Client: What is the starting design, and how does it sit?

Consultant: It is an antibody Fv against molybdopterin-guanine dinucleotide biosynthesis protein B from Oceanobacillus. Every structure and binding change here is computed by a predictive model, not measured.

Client: These are the sequences.

Target: MQIIQIVGYKNSGKTTLATKVIETLSKQGKNVASLKHHGHGGVPTGLENTDSMKHKQSGAVVAGVEGDGVLQLVKQTWTIKEMIACYKWMNIETIVMEGFKNEPFPKVVLINRKEELNLLKEVENIQAVILPFEWRDLHLPYPTFCHSEYNVFCAWLMDHLELGFHI

Starting design: VH: QVQLVQSGAEVRKPGASVKVSCKASGDTSSGATISWVRQAPGQGLEWMGSITPLIDLTAYAQKFQGRVTITADESTSTAYMELSSLRSEDTAIYYCARGTRRYNGLDSWGKGTLVTVSS VL: DIQMTQSPSTLSASIGDRVTITCRASEGIYNYLAWYQQKPGKAPKLLIYKASNLQSGAPSRFSGSGSGTDFTLTISSLQPDDFATYYCQQGYRAPFTFGGGTKLEIK

This is the structural model for those sequences.
Amino acid sequence: MQIIQIVGYKNSGKTTLATKVIETLSKQGKNVASLKHHGHGGVPTGLENTDSMKHKQSGAVVAGVEGDGVLQLVKQTWTIKEMIACYKWMNIETIVMEGFKNEPFPKVVLINRKEELNLLKEVENIQAVILPFEWRDLHLPYPTFCHSEYNVFCAWLMDHLELGFHI
Amino acid sequence: QVQLVQSGAEVRKPGASVKVSCKASGDTSSGATISWVRQAPGQGLEWMGSITPLIDLTAYAQKFQGRVTITADESTSTAYMELSSLRSEDTAIYYCARGTRRYNGLDSWGKGTLVTVSS
Amino acid sequence: DIQMTQSPSTLSASIGDRVTITCRASEGIYNYLAWYQQKPGKAPKLLIYKASNLQSGAPSRFSGSGSGTDFTLTISSLQPDDFATYYCQQGYRAPFTFGGGTKLEIK
Repeated sequence: MQIIQIVGYKNSGKTTLATKVIETLSKQGKNVASLKHHGHGGVPTGLENTDSMKHKQSGAVVAGVEGDGVLQLVKQTWTIKEMIACYKWMNIETIVMEGFKNEPFPKVVLINRKEELNLLKEVENIQAVILPFEWRDLHLPYPTFCHSEYNVFCAWLMDHLELGFHI
Repeated sequence: QVQLVQSGAEVRKPGASVKVSCKASGDTSSGATISWVRQAPGQGLEWMGSITPLIDLTAYAQKFQGRVTITADESTSTAYMELSSLRSEDTAIYYCARGTRRYNGLDSWGKGTLVTVSS
Repeated sequence: DIQMTQSPSTLSASIGDRVTITCRASEGIYNYLAWYQQKPGKAPKLLIYKASNLQSGAPSRFSGSGSGTDFTLTISSLQPDDFATYYCQQGYRAPFTFGGGTKLEIK
């Protein structure tokens, strides 16, 4: 199984890159999954006033709703290990993980501002950095791309997926 | 033109530590890296690690992880490499070298510091 | 880690010869390769960066070529000053490994 973490500050382009990576993997026939950290705190939005939320509020440890083969599950406390185990059970080959910066998985780090460069010292297992064109000459110990080079980056990622992103 | 001036030769016993300095003088550019490269007698060049002083970012070869510490003092334009738990196979010339731009190679080199580790 | 393999390890040649030295990377490094010259008792000196760019002050008889995994340093007409050891180094990602070196000797 491969895990690709995409990390960066708010509005760094994480979702845009994650979407591009998922599209590229899917077009190559990979069983790809995604997982996003909700960075505003609290529960993800869109669950209020549902019947399944009422079940959870009444003491259900897990609340589910199914329609036409589409399942939504809510569990109060997920660990990262549990989430990965669920994806393994589903025969997922690659997880695109948006956020979770403190997790030790192989990462692509997006930088937009000078003060965000500190992120390179805060996270581990950096495989590549994406940064603004004006900093293209900054000397970093990682493969580096500009934000305008997402096609070049995705080609690079496909070439390095097995060696750099296998867990 | 950047000149890199290294500290003098050192003799140490096994198990000791050594700290080598590398002072840059002349026109220095922002975002440059200082690398440490060693060469044992009759052997090739071996990259040990680097620092990008502007952002205090280090990288180390796995072989030296845990034994080498690379630091920089921007106010004196000086980088340091400290190697601990010395062994006889650490006897080598230790070079500092500067890279001014990403992917442009190491364009300035110090003259090297001989470190001898013997009983 | 990216392993850099140079060949030959030793090369004998005469003044005026065309000389080639090769360097192979264990994985693709694009064009992020540098060549260095080292004379006995001296620090290495950068000759070529980004595979083919001649460093300022290096003689024009030196040229580099290649991309991906296979790289070549060429001396078009060997001069007495060119007898030295030559190293390649990848600059793609840390650790920035060197090749084993090629000692160029007078025939």

Consultant: Numbering is sequential along each chain. Binder residues are marked heavy or light; the rest are the target's. The Fv gathers around the loop from Arg136 to Pro143, especially His139 and Pro141. Heavy CDR2 reaches the helix bearing Leu117 and Lys121, while the light chain meets Trp156 on another helix.

Client: The first design combines heavy G31Y, T33K and R102N. What do those positions touch?

Consultant: Heavy Gly31 in CDR1 hydrogen-bonds to His139, backbone to backbone, and heavy Thr33 rests against it. Heavy Arg102 in CDR3 bonds with Arg136, Asp137 and Thr144. Predicted affinity falls sharply. No reliable pose emerges, so no individual swap can be blamed.

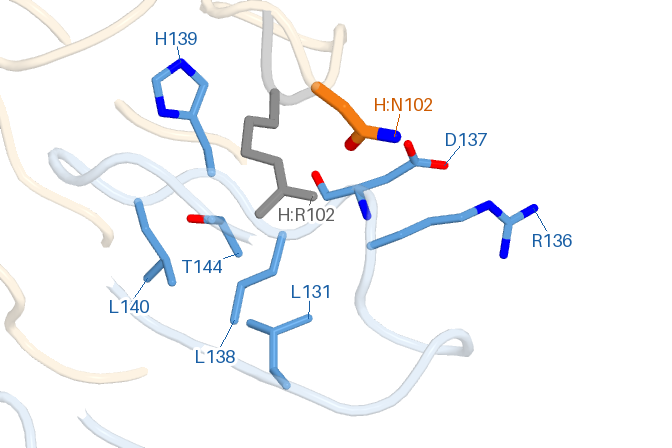
Heavy R102N overlaid on the earlier pose near Arg136, Asp137 and Thr144, with the old side chain gray, the new orange and target residues blue. Throughout, dashed lines are the polar contacts of just the one model drawn; a bond that most other predictions lack is treated as absent in the text.

Client: What about heavy G99A with light G28N?

Consultant: Heavy Gly99 in CDR3 grazes His139, and light Gly28 in CDR1 has no lasting contact. The design is predicted to bind more tightly and becomes the running best. Neither position gains a contact, so the interface doesn't explain it. Replacing glycines may stiffen the loops.

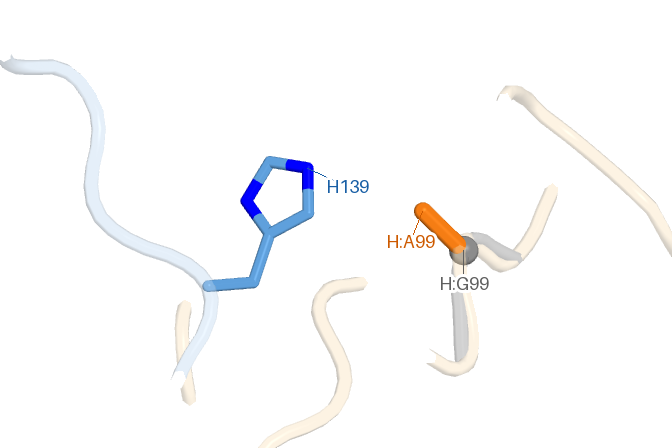
Heavy G99A beside His139.

Client: From there, heavy R102M and light Y30H?

Consultant: Heavy Arg102 bonds with Arg136, Asp137 and Thr144, while light Tyr30 in CDR1 lies against Trp156 and His160. Computed binding goes far down. The methionine keeps a backbone bond to Arg136 but only leans on Thr144, and the histidine retains just Trp156. Heavy Gly31 and Thr52 also lose their bonds to His139. A weakened polar network is plausible, though either swap could contribute.

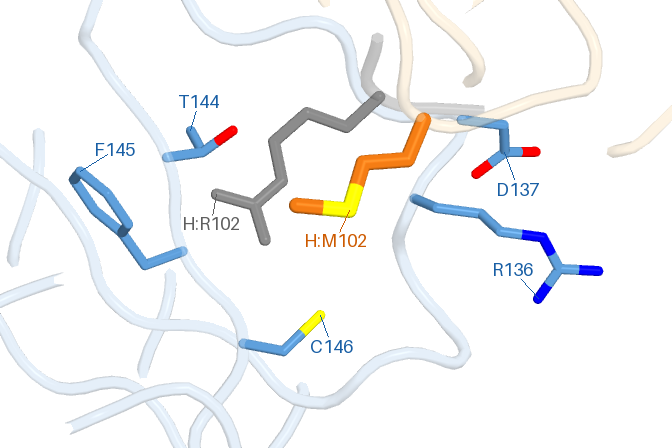
Heavy R102M near Arg136, Asp137 and Thr144, with the old binder overlaid on the new pose.

Client: And heavy A59Q alone?

Consultant: Heavy Ala59 in CDR2 sits against Pro141. This design ranks far lower and has no dependable pose. Probably the spot beside the proline ring has little room for a longer side chain.

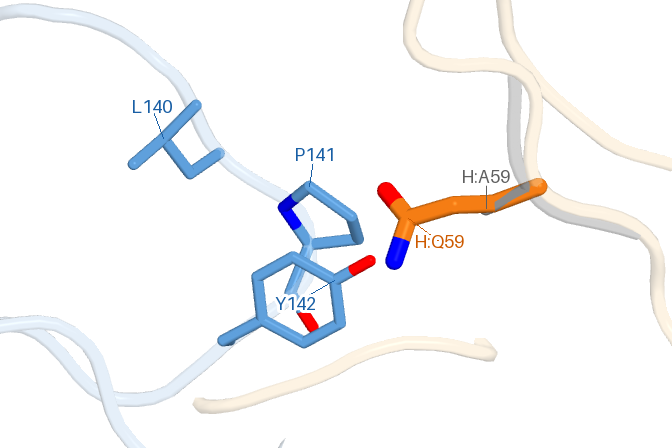
Heavy A59Q overlaid on the earlier pose beside Leu140, Pro141 and Tyr142.

Client: How does heavy I55F fare with light R93L?

Consultant: Heavy Ile55 in CDR2 touches Leu117 and bonds to Lys121 through its backbone; light Arg93 in CDR3 lies against Pro143. Predicted affinity is much lower. The model settles on no trustworthy pose, leaving it unclear which swap is responsible.

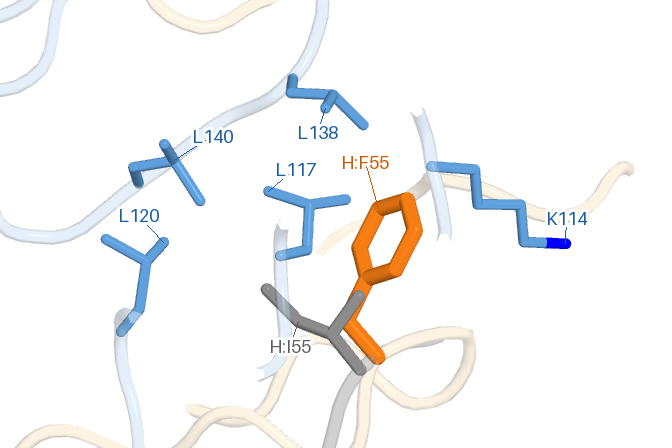
Heavy I55F near Leu117, Leu120, Leu138 and Leu140.

Client: What if light Y92F removes just a hydroxyl?

Consultant: Light Tyr92 in CDR3 rests on Pro143 and hydrogen-bonds to Trp156 and His160. The design is predicted to bind more weakly. Phenylalanine still presses against Pro143 and Trp156, but both bonds vanish. Light Glu27 picks up a bond to His160, apparently too little to replace the hydroxyl's contribution.

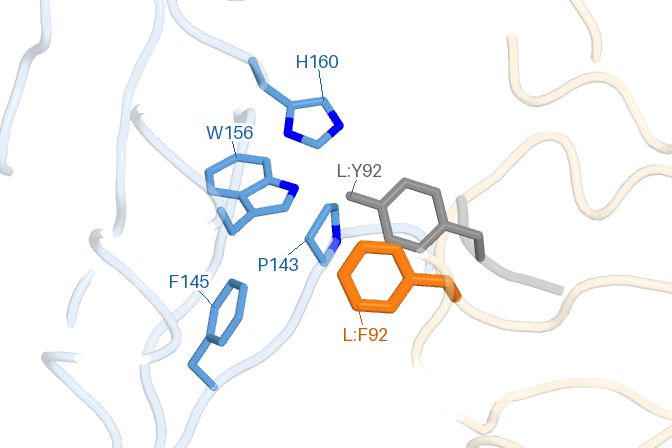
Light Y92F among Pro143, Trp156 and His160.

Client: Nearby, what does light A94L do?

Consultant: Light Ala94 nestles against Pro141, and their backbones hydrogen-bond. Predicted affinity falls steeply. Leucine touches Pro141 and Tyr142, but the backbone bond is gone, as are the contacts of heavy Ala59 with Pro141 and heavy Arg102 with Asp137. The bulk probably pushes the backbones apart, which new contacts at His139 don't offset.

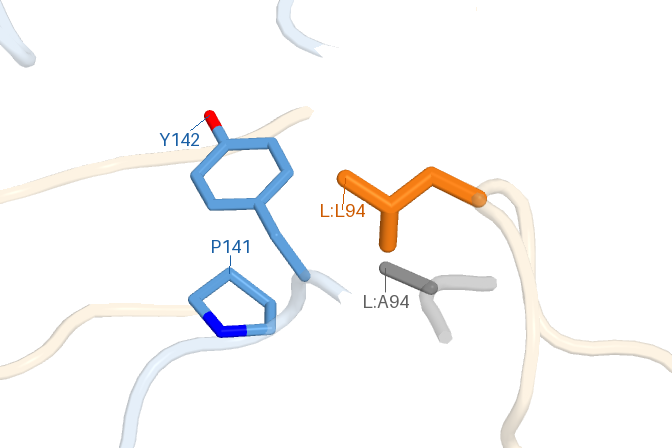
Light A94L beside Pro141 and Tyr142.

Client: How about heavy G31S and Y103L?

Consultant: Heavy Gly31 has its backbone bond to His139. Heavy Tyr103 in CDR3, which initially bonded to Thr144, only skims that region in the running best. Computed binding goes down. Serine trades the bond for contact with Leu138, and the leucine makes no stable contact. Heavy Thr33 replaces heavy Thr52 in bonding to the His139 backbone. That rearrangement may be costly, but the swaps can't be separated.

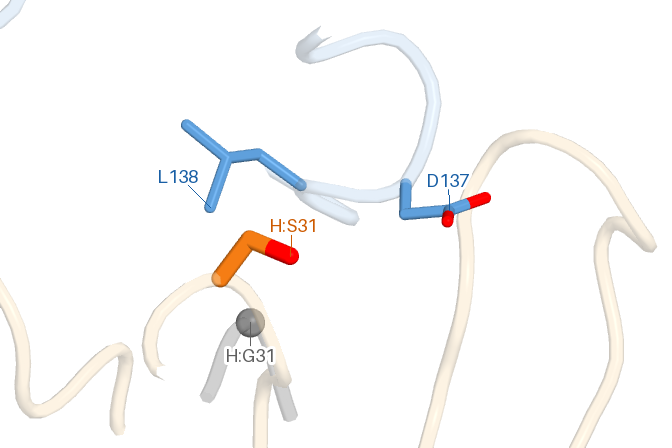
Heavy G31S near Asp137 and Leu138.

Client: What happens with heavy D56S?

Consultant: Heavy Asp56 in CDR2 only brushes Lys121. Predicted affinity is about the same, and the running best stays. Serine is just as peripheral, suggesting the negative charge contributes little.

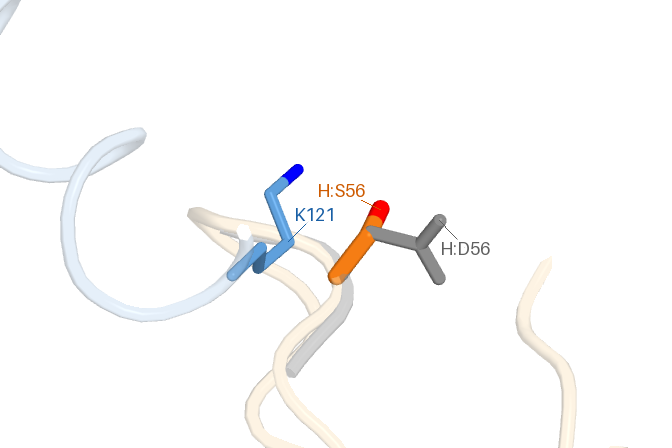
Heavy D56S beside Lys121.

Client: And reversing that charge with heavy D56R?

Consultant: The same glancing contact with Lys121 is at stake. Computed binding hardly changes, so this swap isn't kept either. Arginine also just grazes the lysine; the position seems too loosely engaged for charge to matter.

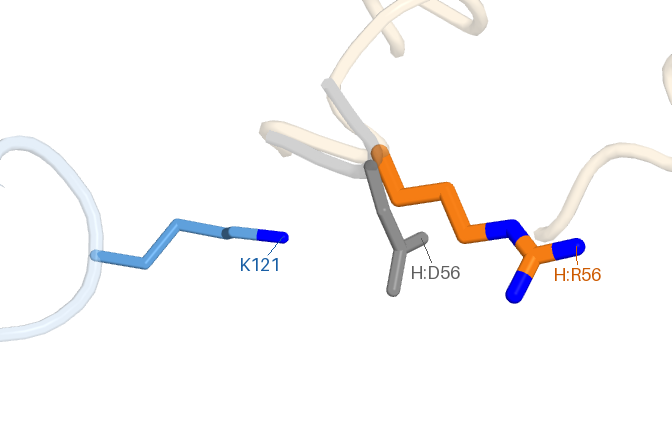
Heavy D56R beside Lys121.

Client: What does heavy R102G show?

Consultant: It removes the arginine that bonds with Arg136, Asp137 and Thr144 and lies against Leu138. The design ranks lower. Glycine merely skims the target loop, and heavy Gly31, Thr33 and Thr52 lose their hold on His139. In this pose, the arginine appears to steady its neighbours as well as making its own bonds.

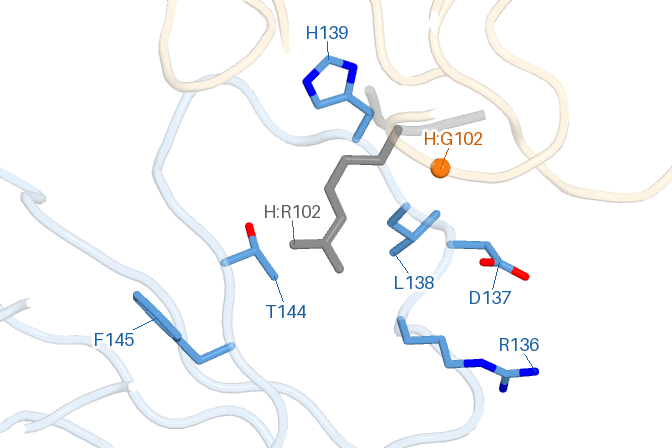
Heavy R102G near Asp137, Leu138, His139 and Thr144.

Client: And light Y30D?

Consultant: Light Tyr30 lays its ring against Trp156 and His160. Predicted affinity rises, making this the running best. Aspartate gives up Trp156 but hydrogen-bonds to His160, and light Asn28 and Tyr92 now press against that histidine. A short hydrogen-bond acceptor may suit this spot while letting its neighbours close in.

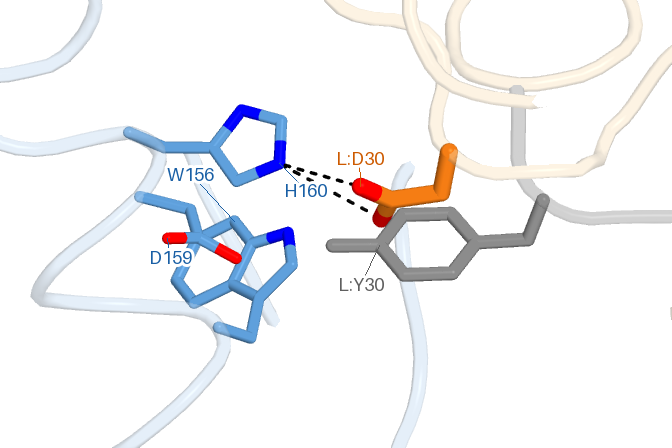
Light Y30D near Trp156, Asp159 and His160.

Client: On that design, what about heavy I55F, D56S and Y103V together?

Consultant: Heavy Ile55 touches Leu117 and bonds to Lys121, heavy Asp56 brushes Lys121, and heavy Tyr103 has no persistent contact. The design is predicted to bind more tightly, and all three swaps enter the running best. Phenylalanine settles among Leu117, Leu120, Leu131, Trp135, Leu138 and Leu140. Serine takes over the backbone bond to Lys121, and valine stays clear of the target.

Filling that hydrophobic pocket is the likeliest reason, since D56S alone was neutral, but no design isolates the phenylalanine. Its earlier poor showing may reflect light R93L or the different background.

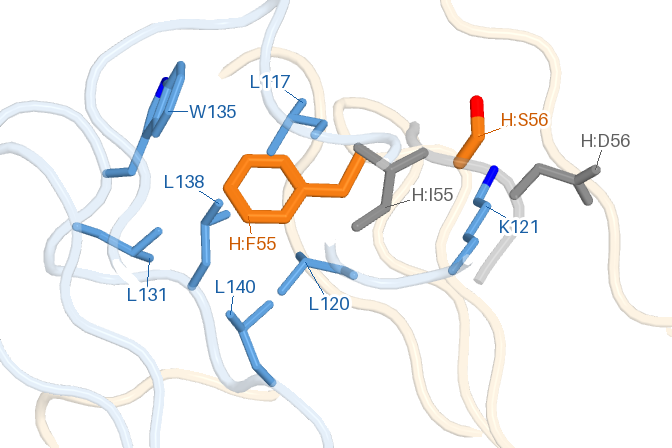
Heavy I55F and D56S among Leu117, Leu120, Lys121, Leu131, Trp135, Leu138 and Leu140.

Client: Then heavy T52Y and R101H with light G91Q?

Consultant: In the running best, heavy Thr52 in CDR2 touches Leu138 and Leu140. Heavy Arg101 in CDR3 now bonds to the backbones of Asp137 and Thr144 and forms a salt bridge with Glu149. Light Gly91 in CDR3 bonds to His139 through its backbone. Computed binding goes down heavily. The tyrosine lies along His139 to Pro141, the histidine reaches Asp137 and His139 but not Thr144 or Glu149, and the glutamine has no firm contact. Heavy Phe55 also loses Leu120. Any of these losses could matter.

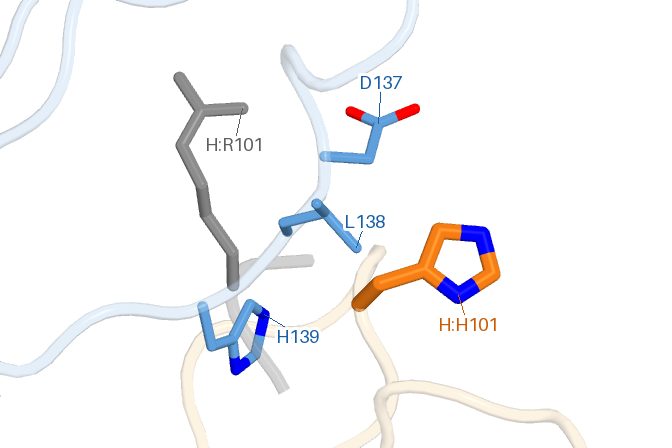
Heavy R101H near Asp137, Leu138 and His139, with the old binder overlaid on the new pose.

Client: What about heavy A59I with light G91D and Y92W?

Consultant: Heavy Ala59 touches Pro141, light Gly91 bonds to His139, and light Tyr92 bonds to Trp156 and His160. The design ranks much lower. Isoleucine keeps Pro141 and aspartate bonds to His139. Tryptophan covers Pro143, Phe145 and Trp156 but lacks the tyrosine's bonds, and heavy Thr52 leaves Leu138 and Leu140. Crowding near Pro141 and the missing hydroxyl both fit earlier designs, though neither is isolated here.

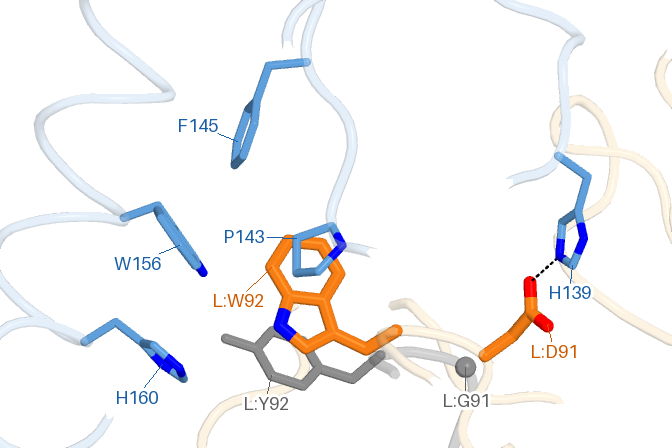
Light Y92W and G91D near His139, Pro143, Phe145, Trp156 and His160.

Client: And heavy R101W alone?

Consultant: Heavy Arg101 runs past Arg136 and Asp137 to Thr144 and Glu149. Predicted affinity is far lower. Tryptophan keeps the Asp137 backbone bond and lies along Arg136 to Leu138, but loses the Thr144 bond and the salt bridge. Heavy Phe55 also slips from Leu131. The site seems to need arginine's reach and positive charge, which aromatic bulk can't supply.

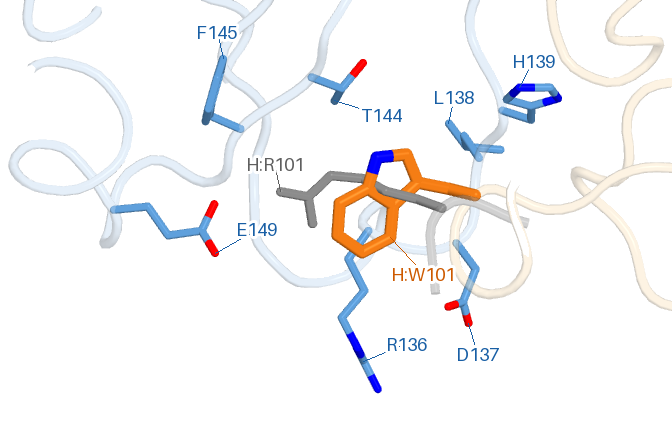
Heavy R101W near Arg136, Asp137, Leu138, Thr144 and Glu149.

Client: Which design is best overall?

Consultant: The one carrying heavy I55F, D56S, G99A and Y103V with light G28N and Y30D. It is predicted to bind far more tightly than the start, with a confidently modelled interface.

Final design: VH: QVQLVQSGAEVRKPGASVKVSCKASGDTSSGATISWVRQAPGQGLEWMGSITPLFSLTAYAQKFQGRVTITADESTSTAYMELSSLRSEDTAIYYCARATRRVNGLDSWGKGTLVTVSS VL: DIQMTQSPSTLSASIGDRVTITCRASENIDNYLAWYQQKPGKAPKLLIYKASNLQSGAPSRFSGSGSGTDFTLTISSLQPDDFATYYCQQGYRAPFTFGGGTKLEIK

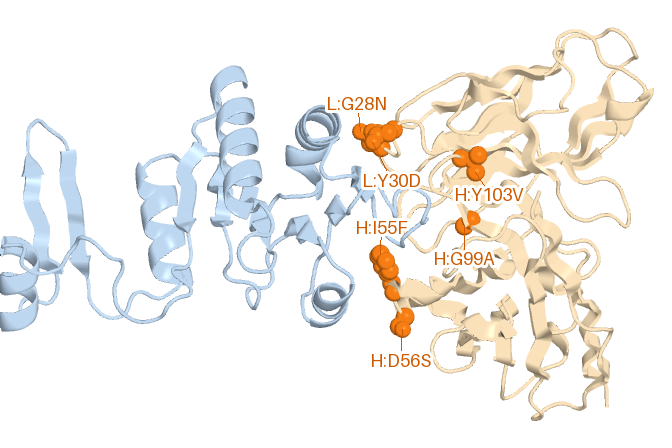
The whole final complex, with the target pale blue, the binder pale orange and side chains that differ from the start as orange spheres.

Client: So what does this target want from a binder?

Consultant: The predictions favor a long, positive side chain from heavy CDR3 reaching across Asp137 to Thr144. Heavy Arg102 fills that role early; in the final design heavy Arg101 does, adding Glu149. They also favor an aromatic ring at heavy 55 in the leucine-rich pocket by Trp135, at least alongside its companion swaps.

Around Pro141, the preference is for alanine at heavy 59 and light 94, while heavy Thr33 and light Gly91 bond to His139 and light Phe96 covers both target residues. Toward Trp156 and His160, it is for hydrogen-bonding groups: tyrosine at light 92 and aspartate at light 30, even with Asp159's like charge nearby. Heavy 56 tolerates either charge or none.

The predictions argue against adding bulk beside Pro141, removing the hydroxyl of light Tyr92, or replacing whichever arginine anchors heavy CDR3.